# A minibinder for a RidA family protein from Flavobacterium

Target: MDLKAQTIATFQNLERQLQNCNATFKDVVKMNTYIVNFNPEMDLPIFRKVRKHFLGNENYPASTLVGIQSLGRKEWLIEIEAIAVVQ

Starting binder: GPLRRVILLIKTRGIRAGIEVEVPADDYVVEMSASYDPRRLSRELVARVRDARDRDRVVAEARIRIRGADIDITIVNEPPERIRFRVEAEIDDN

The two are predicted to dock like this:
């Protein structure tokens, strides 16, 4: 499963986790993204396109994206952390 | 008073984990953090609840530690009766 597929699946699962908490991506205030062996020229357009699909075009959370050497298994290419606040 | 929910989530292909905290917003502050130890390839999610009028006082705390596919959940302090933690962690398919 390539980076685009894993990114889509990751956002789909985060959406479900948020929905289980009666929240949406609009409630997210911070997002950290870690991409294995990050190549900005190749990987950033992929990430931005998928993110726009799920989060839209305004009121994005505070965001950090960094490259890392590896995750817990070699087939894992992306990890996303999110903090949401609901009042 | 009004309630505030704070949710910390992490997702990778093989792991889904999260901490949800609900507190009376006037009485408590929720601190969320995630740390990464690159030597151990481990993540730790921490939710701490602090007294809004005495920020040095931690009244409740929950942790999820993830190393590879191993997940440990710890509730360090039992929360006061008006504070709710929901802690979930799941390993996806191999």
């Amino acid at each position: 499963m390539d980076l685009k597929a894993q990114t889509i699946a990751t956002f789909q699962n985060l959406e479900r986790q948020l929905q289980n908490c009666n929240a949406t991506f609009k409630d997210v205030v911070k997002m950290n993204t870690y991409i294995v062996n990050f190549n900005p020229e190749m990987d950033l357009p992929i990430f931005r396109k998928v993110r726009k699909h799920f989060l839209g075009n305004e009121n994005y959370p505070a965001s950090t994206l960094v490259g890392i050497q590896s995750l817990g298994r070699k087939e894992w290419l992306i990890e996303i952390e999110a903090i949401a606040v609901v009042q | 008073g009004p309630l505030r929910r704070v949710i910390l989530l992490i997702k990778t292909r093989g792991i889904r984990a999260g901490i949800e905290v609900e507190v009376p917003a006037d009485d408590y502050v929720v601190e969320m953090s995630a740390s990464y130890d690159p030597r151990r390839l481990s993540r730790e999610l921490v939710a701490r609840v602090r007294d809004a009028r005495d920020r040095d006082r931690v009244v409740a705390e929950a942790r999820i530690r993830i190393r590879g596919a191993d997940i440990d959940i710890t509730i360090v302090n039992e929360p006061p009766e008006r504070i709710r933690f929901r802690v979930e962690a799941e390993i996806d398919d191999n």

Nothing here is measured: all structures and binding effects are computed predictions.

## The binder's first strand and the loop beyond it

L9P is predicted to reduce affinity sharply. In the starting design, our first template, binder L9 lies against L14, Q17 and L18 of a target helix, while its backbone hydrogen-bonds with target A82. With proline, the model finds no convincing placement for the binder. Proline lacks an amide hydrogen and fits poorly in strands, so it probably disturbs this pairing.

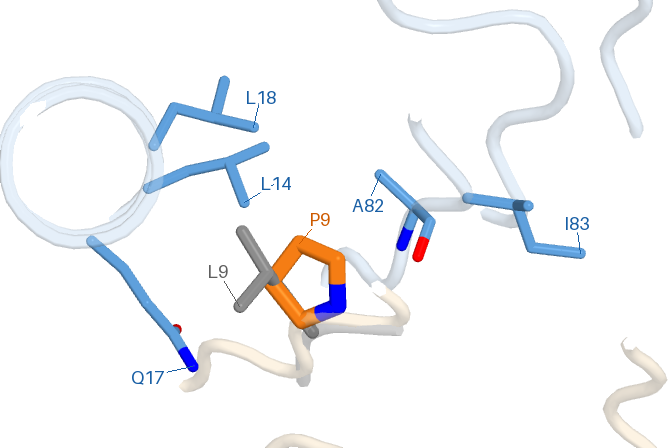
L9P, with the old side chain in gray, the new one in orange, and target L14, Q17, L18, A82 and I83 in blue. Dashes in these pictures mark polar contacts in a single prediction; the text counts only contacts that most of the models share.

Modelling R13G suggests better binding. Binder R13, in the loop after strand 1, rests against target Q6 and W76, whereas glycine only grazes W76 and I78. The neighbors adjust: binder T12 trades its contact with W76 and its hydrogen bond to the I78 backbone for a hydrogen bond to target E79, and binder R16 gains one to target N13. A more flexible loop may let them settle more comfortably. This variant becomes the template.

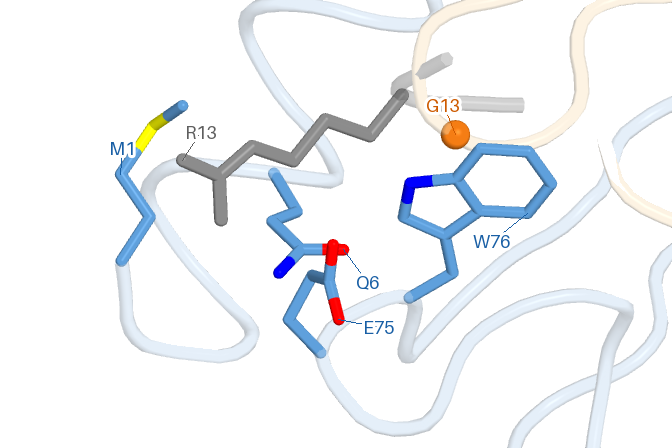
R13G near target M1, Q6, E75 and W76.

The binder bearing R5S is expected to hold the target less well than the template. Near the start of strand 1, binder R5 hydrogen-bonds to the backbone of target C21 and N22 and leans on V86. Serine is too short for that and keeps only the main-chain pairing with V86. The bond from binder T12 to target E79 also goes.

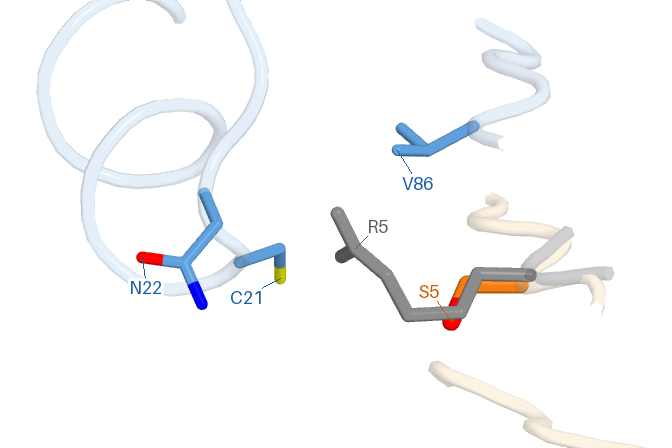
R5S beside target C21, N22 and V86.

R5Q appears strongly unfavorable to binding in the model. Glutamine preserves both kinds of contact with target V86 and the hydrogen bond to C21, but misses N22, and binder T12 again loses its bond to E79. Arginine's reach and charge may suit these backbone carbonyls at the end of the helix. The contacts do not explain why glutamine fares worse than serine.

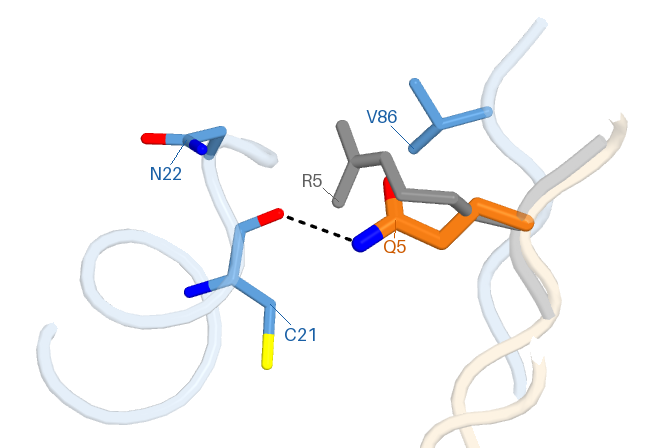
R5Q beside target C21, N22 and V86.

In prediction, L9M underperforms the template. Binder L9 here touches target Q17 and L18. Methionine adds L14 and A82 and keeps the backbone bond to A82, so the loss is not for want of contact. Perhaps branched leucine fits between helix and strand at less cost than a flexible chain that must be held still.

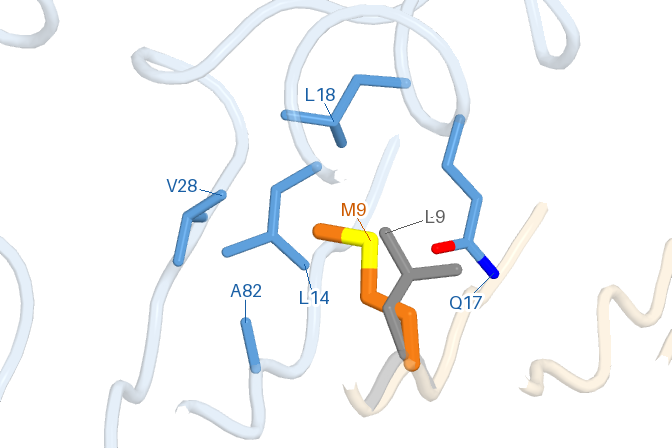
L9M among target L14, Q17, L18, V28 and A82.

## The target's strands and the adjoining helix

With Y36R, computed affinity increases. Binder Y36, on strand 3, has no lasting contact with the target. Arginine lies against target Y34, hydrogen-bonds to it, and forms salt bridges with E79 and E81. Binder R43 gives up its own bridge to E81, and T12 returns to target W76 and the I78 backbone, releasing its bond to E79. A long, positive side chain seems well matched to these neighboring carboxylates, and the edit joins R13G in the template.

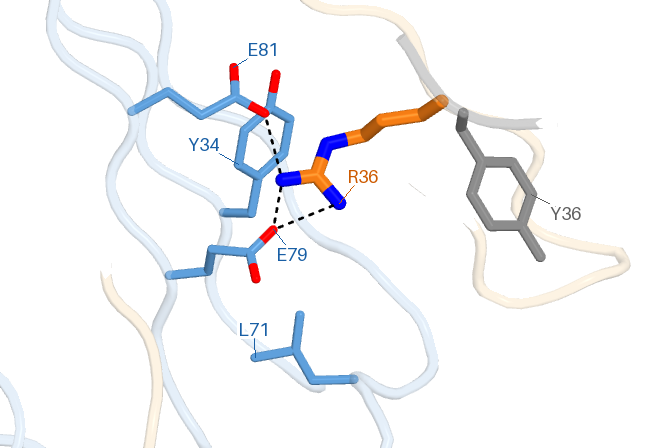
Y36R with target Y34, L71, E79 and E81.

On this template, L9P is predicted to be strongly affinity-reducing. This time there is a bound model, with proline touching target L14, Q17 and A82 but not L18. A backbone bond to A82 remains, which proline can make only through its carbonyl. Hydrogen bonds vanish elsewhere, from binder R5 to target N22, T12 to I78, and R36 to Y34, suggesting that a distorted strand unsettles the wider interface.

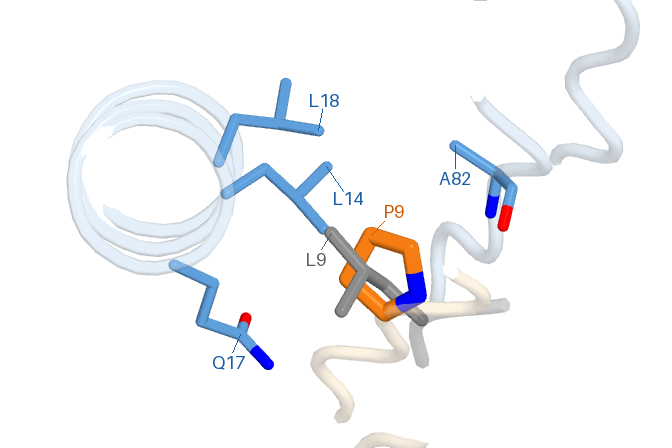
L9P against target L14, Q17, L18 and A82.

Modelling R5I+T12Y+E20A suggests essentially unchanged binding. Binder I5 retains only the backbone pairing with target V86. Y12 keeps threonine's contacts with target W76 and E79 and reaches L71, but drops the bond to I78. On strand 2, A20 hardly reaches target C21, which E20 lay against. Binder I10 also loses contact with target E79, and R36 its hydrogen bond to Y34. Gains may be offsetting losses, but the edits cannot be separated. R5 is evidently replaceable in this combination, though the template stays as it is.

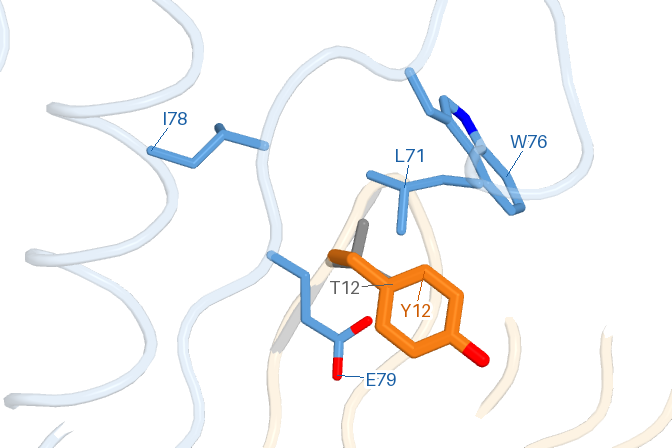
T12Y with target L71, W76, I78 and E79.

The binder bearing I7M+K11F+R43Y is expected to bind far more weakly than the template. Binder M7 keeps isoleucine's contacts with target C21 and A84 and adds A23. K11 lies along target T10, N13 and L14; phenylalanine leaves T10 for Q17, with the backbone still bonded to I80. On strand 4, Y43 replaces a salt bridge to target E79 with a neutral hydrogen bond and close contact. Binder R36 also slips off target Y34. Losing positive charge near the glutamates could matter, as could a rigid ring against the helix, but no single edit can be blamed.

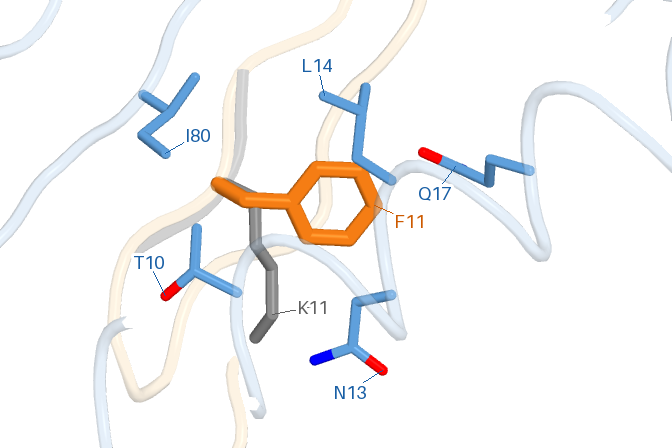
K11F with target T10, N13, L14, Q17 and I80.

L8Y+K11R+A17R also looks very unfavorable to predicted binding. Locally, all seems reasonable. Binder Y8 keeps leucine's contact with target I83 and adds contact and a hydrogen bond with E81, and R11 preserves lysine's partners. R17 makes a salt bridge with target E79, where alanine merely brushed Q17. However, side-chain contacts from binder I7 to target A84 and from E20 to C21 disappear, while R4 reaches Q87 and T12 shifts toward L71. The added bulk may alter how the binder sits, though the contacts do not account for so large a drop.

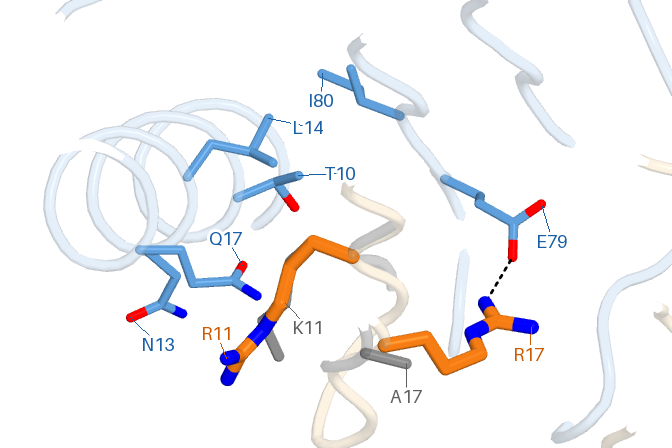
K11R and A17R with target T10, N13, L14, Q17, E79 and I80.

L8F+I10Q+R16S outperforms the template in prediction. Binder F8 spans target E81 and I83, where leucine touched only I83. Q10 lies against target E79 and E81 as isoleucine did, and adds a hydrogen bond to E81. S16 largely withdraws from target Q17, on which arginine rested. Elsewhere, binder L41 meets target G72, and T12 contacts L71 and bonds to E79 instead of I78, while R36 loses its hydrogen bond to Y34. An amide plausibly suits this acidic surface better than a hydrocarbon, but the credit belongs to the set, and all three edits enter the template.

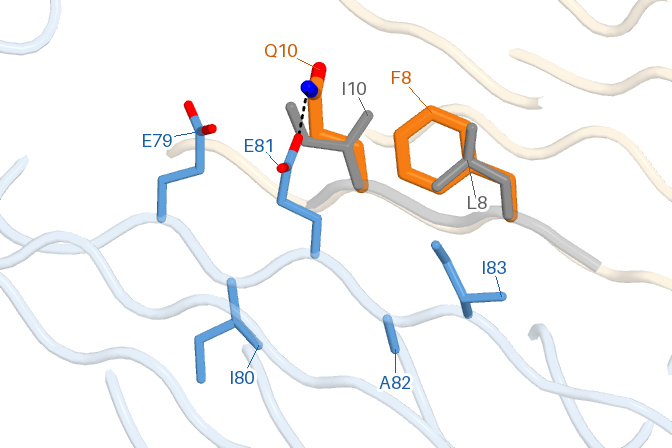
I10Q and L8F along target E79, I80, E81, A82 and I83.

## Around target C21

With E20L, computed affinity decreases. Binder residue 20 touches target C21 either way, so the extra hydrophobicity brings no new partner. The losses lie elsewhere: binder L41 leaves target G72, R86 leaves N20, and R43 loses its salt bridge to E79. Glutamate may help position the binder indirectly.

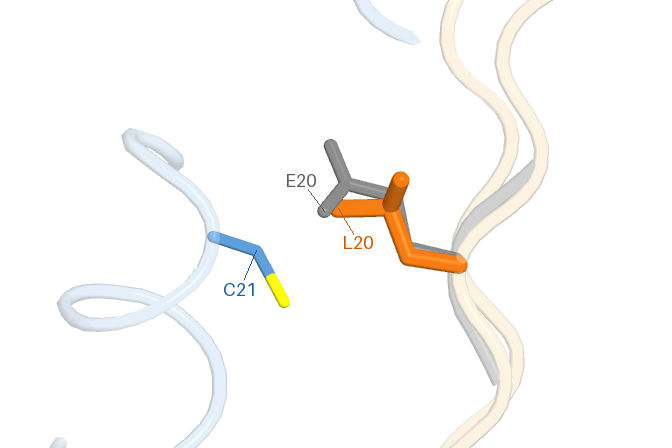
E20L beside target C21.

I7Y+A17F+G18H is predicted to be markedly affinity-reducing. Binder Y7 keeps contact with target C21 and the backbone bond to A84, but its side chain moves from A84 to V86. F17, like alanine, scarcely meets target Q17. H18 hydrogen-bonds to Q17 and touches C21, where glycine contributed little. Despite some new polar contacts, binder L9 loses target L14, R5 its bond to N22, and Q10 its bond to E81. Together, the rings may crowd the helix.

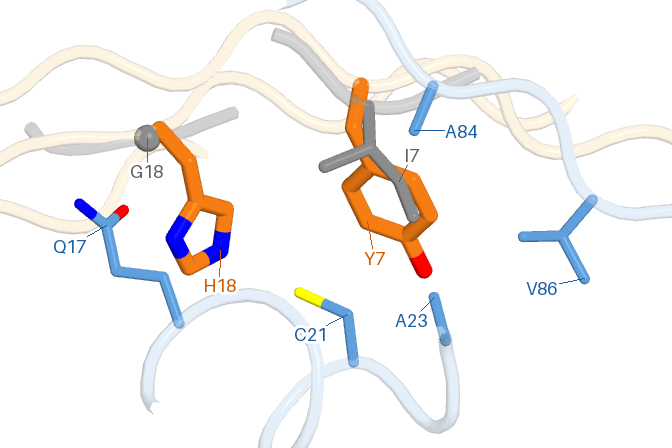
I7Y and G18H with target Q17, C21, A23, A84 and V86.

Modelling R5Q on the current template again suggests much poorer binding. Glutamine stays with target V86 but now bonds to neither C21 nor N22. Along strand 1, binder R4 loses target V85, F8 loses E81, and T12 loses L71. A new hydrogen bond from binder S16 to target Q17 apparently cannot compensate.

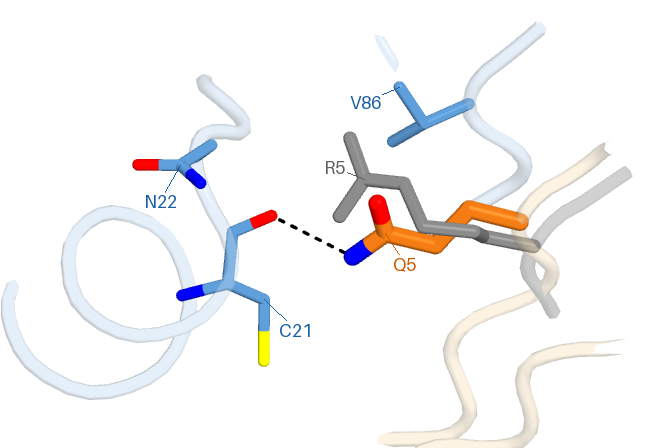
R5Q near target C21, N22 and V86.

The binder bearing E20D is expected to bind less well than the template. Aspartate keeps the charge and the contact with target C21, yet binder R5 loses its bond to target N22 and its side-chain contact with V86, and L41 leaves G72. Since leucine also falls short, glutamate's length and charge may both help, although alanine was tolerated alongside other edits.

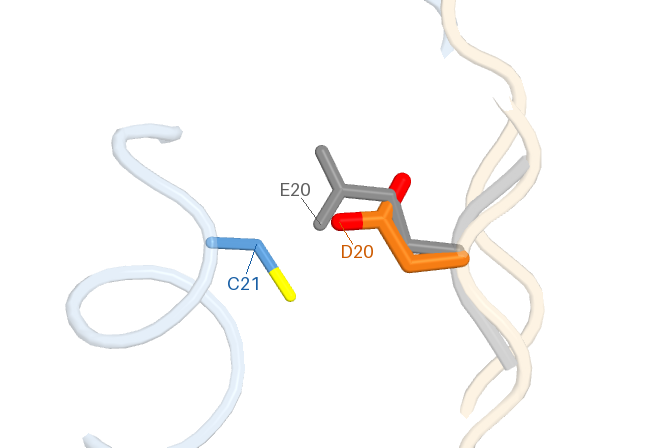
E20D beside target C21.

## The patch around target Y34, E79 and E81

R36Y, which restores the starting residue, appears unfavorable to binding in the model. Binder R36 lies against target Y34 and bridges to E79 and E81, while tyrosine again finds no stable partner. Binder L41 also loses target G72. This mirrors Y36R and supports the inference that the patch rewards a positive charge at this position.

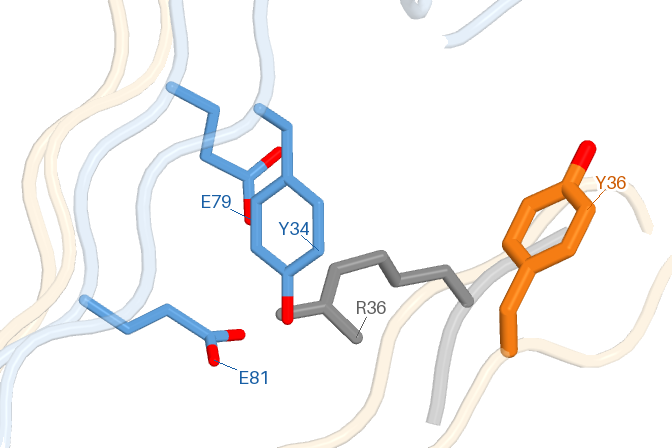
R36Y with target Y34, E79 and E81.

## What this target wants from a binder

The best design carries L8F+I10Q+R13G+R16S+Y36R. It is predicted to bind far better than the starting design, with a confidently modelled interface.

Its sequence: GPLRRVIFLQKTGGISAGIEVEVPADDYVVEMSASRDPRRLSRELVARVRDARDRDRVVAEARIRIRGADIDITIVNEPPERIRFRVEAEIDDN

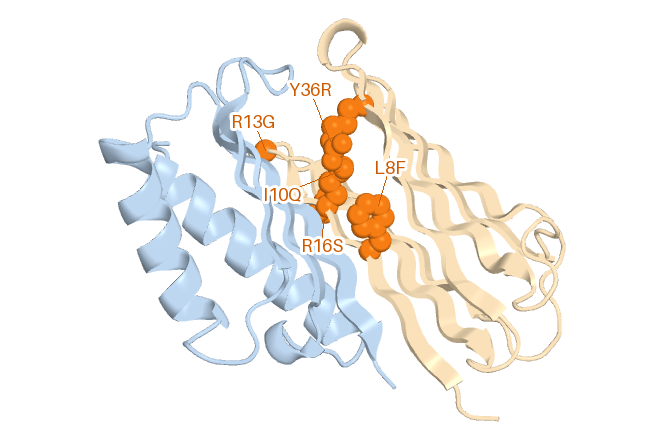
The whole final complex, with the target in pale blue, the binder in pale orange, and side chains that differ from the start as orange spheres.

The predictions favor a regular binder strand whose residues 5, 7, 9 and 11 pair through the backbone with target V86, A84, A82 and I80. On the side facing the target helix, they prefer leucine at 9 over methionine or proline, and arginine at 5 over serine or glutamine. Binder I7 and K11 are reasonable to keep, though their replacements lost only in combinations.

On the other side, target E79 and E81 favor positive and polar partners, most clearly arginine at binder position 36, accompanied by R43, Q10 and T12. Binder F8 covers target E81 and I83, but F8, Q10 and S16 are supported only as a group. The models also prefer glycine to arginine at loop position 13, and glutamate to leucine or aspartate at 20.

They argue against proline in the pairing strand, removing the charge at 36, and adding several bulky residues near the helix at once. Extra contacts alone do not ensure better predicted affinity, so it pays to check what each edit costs elsewhere in the interface.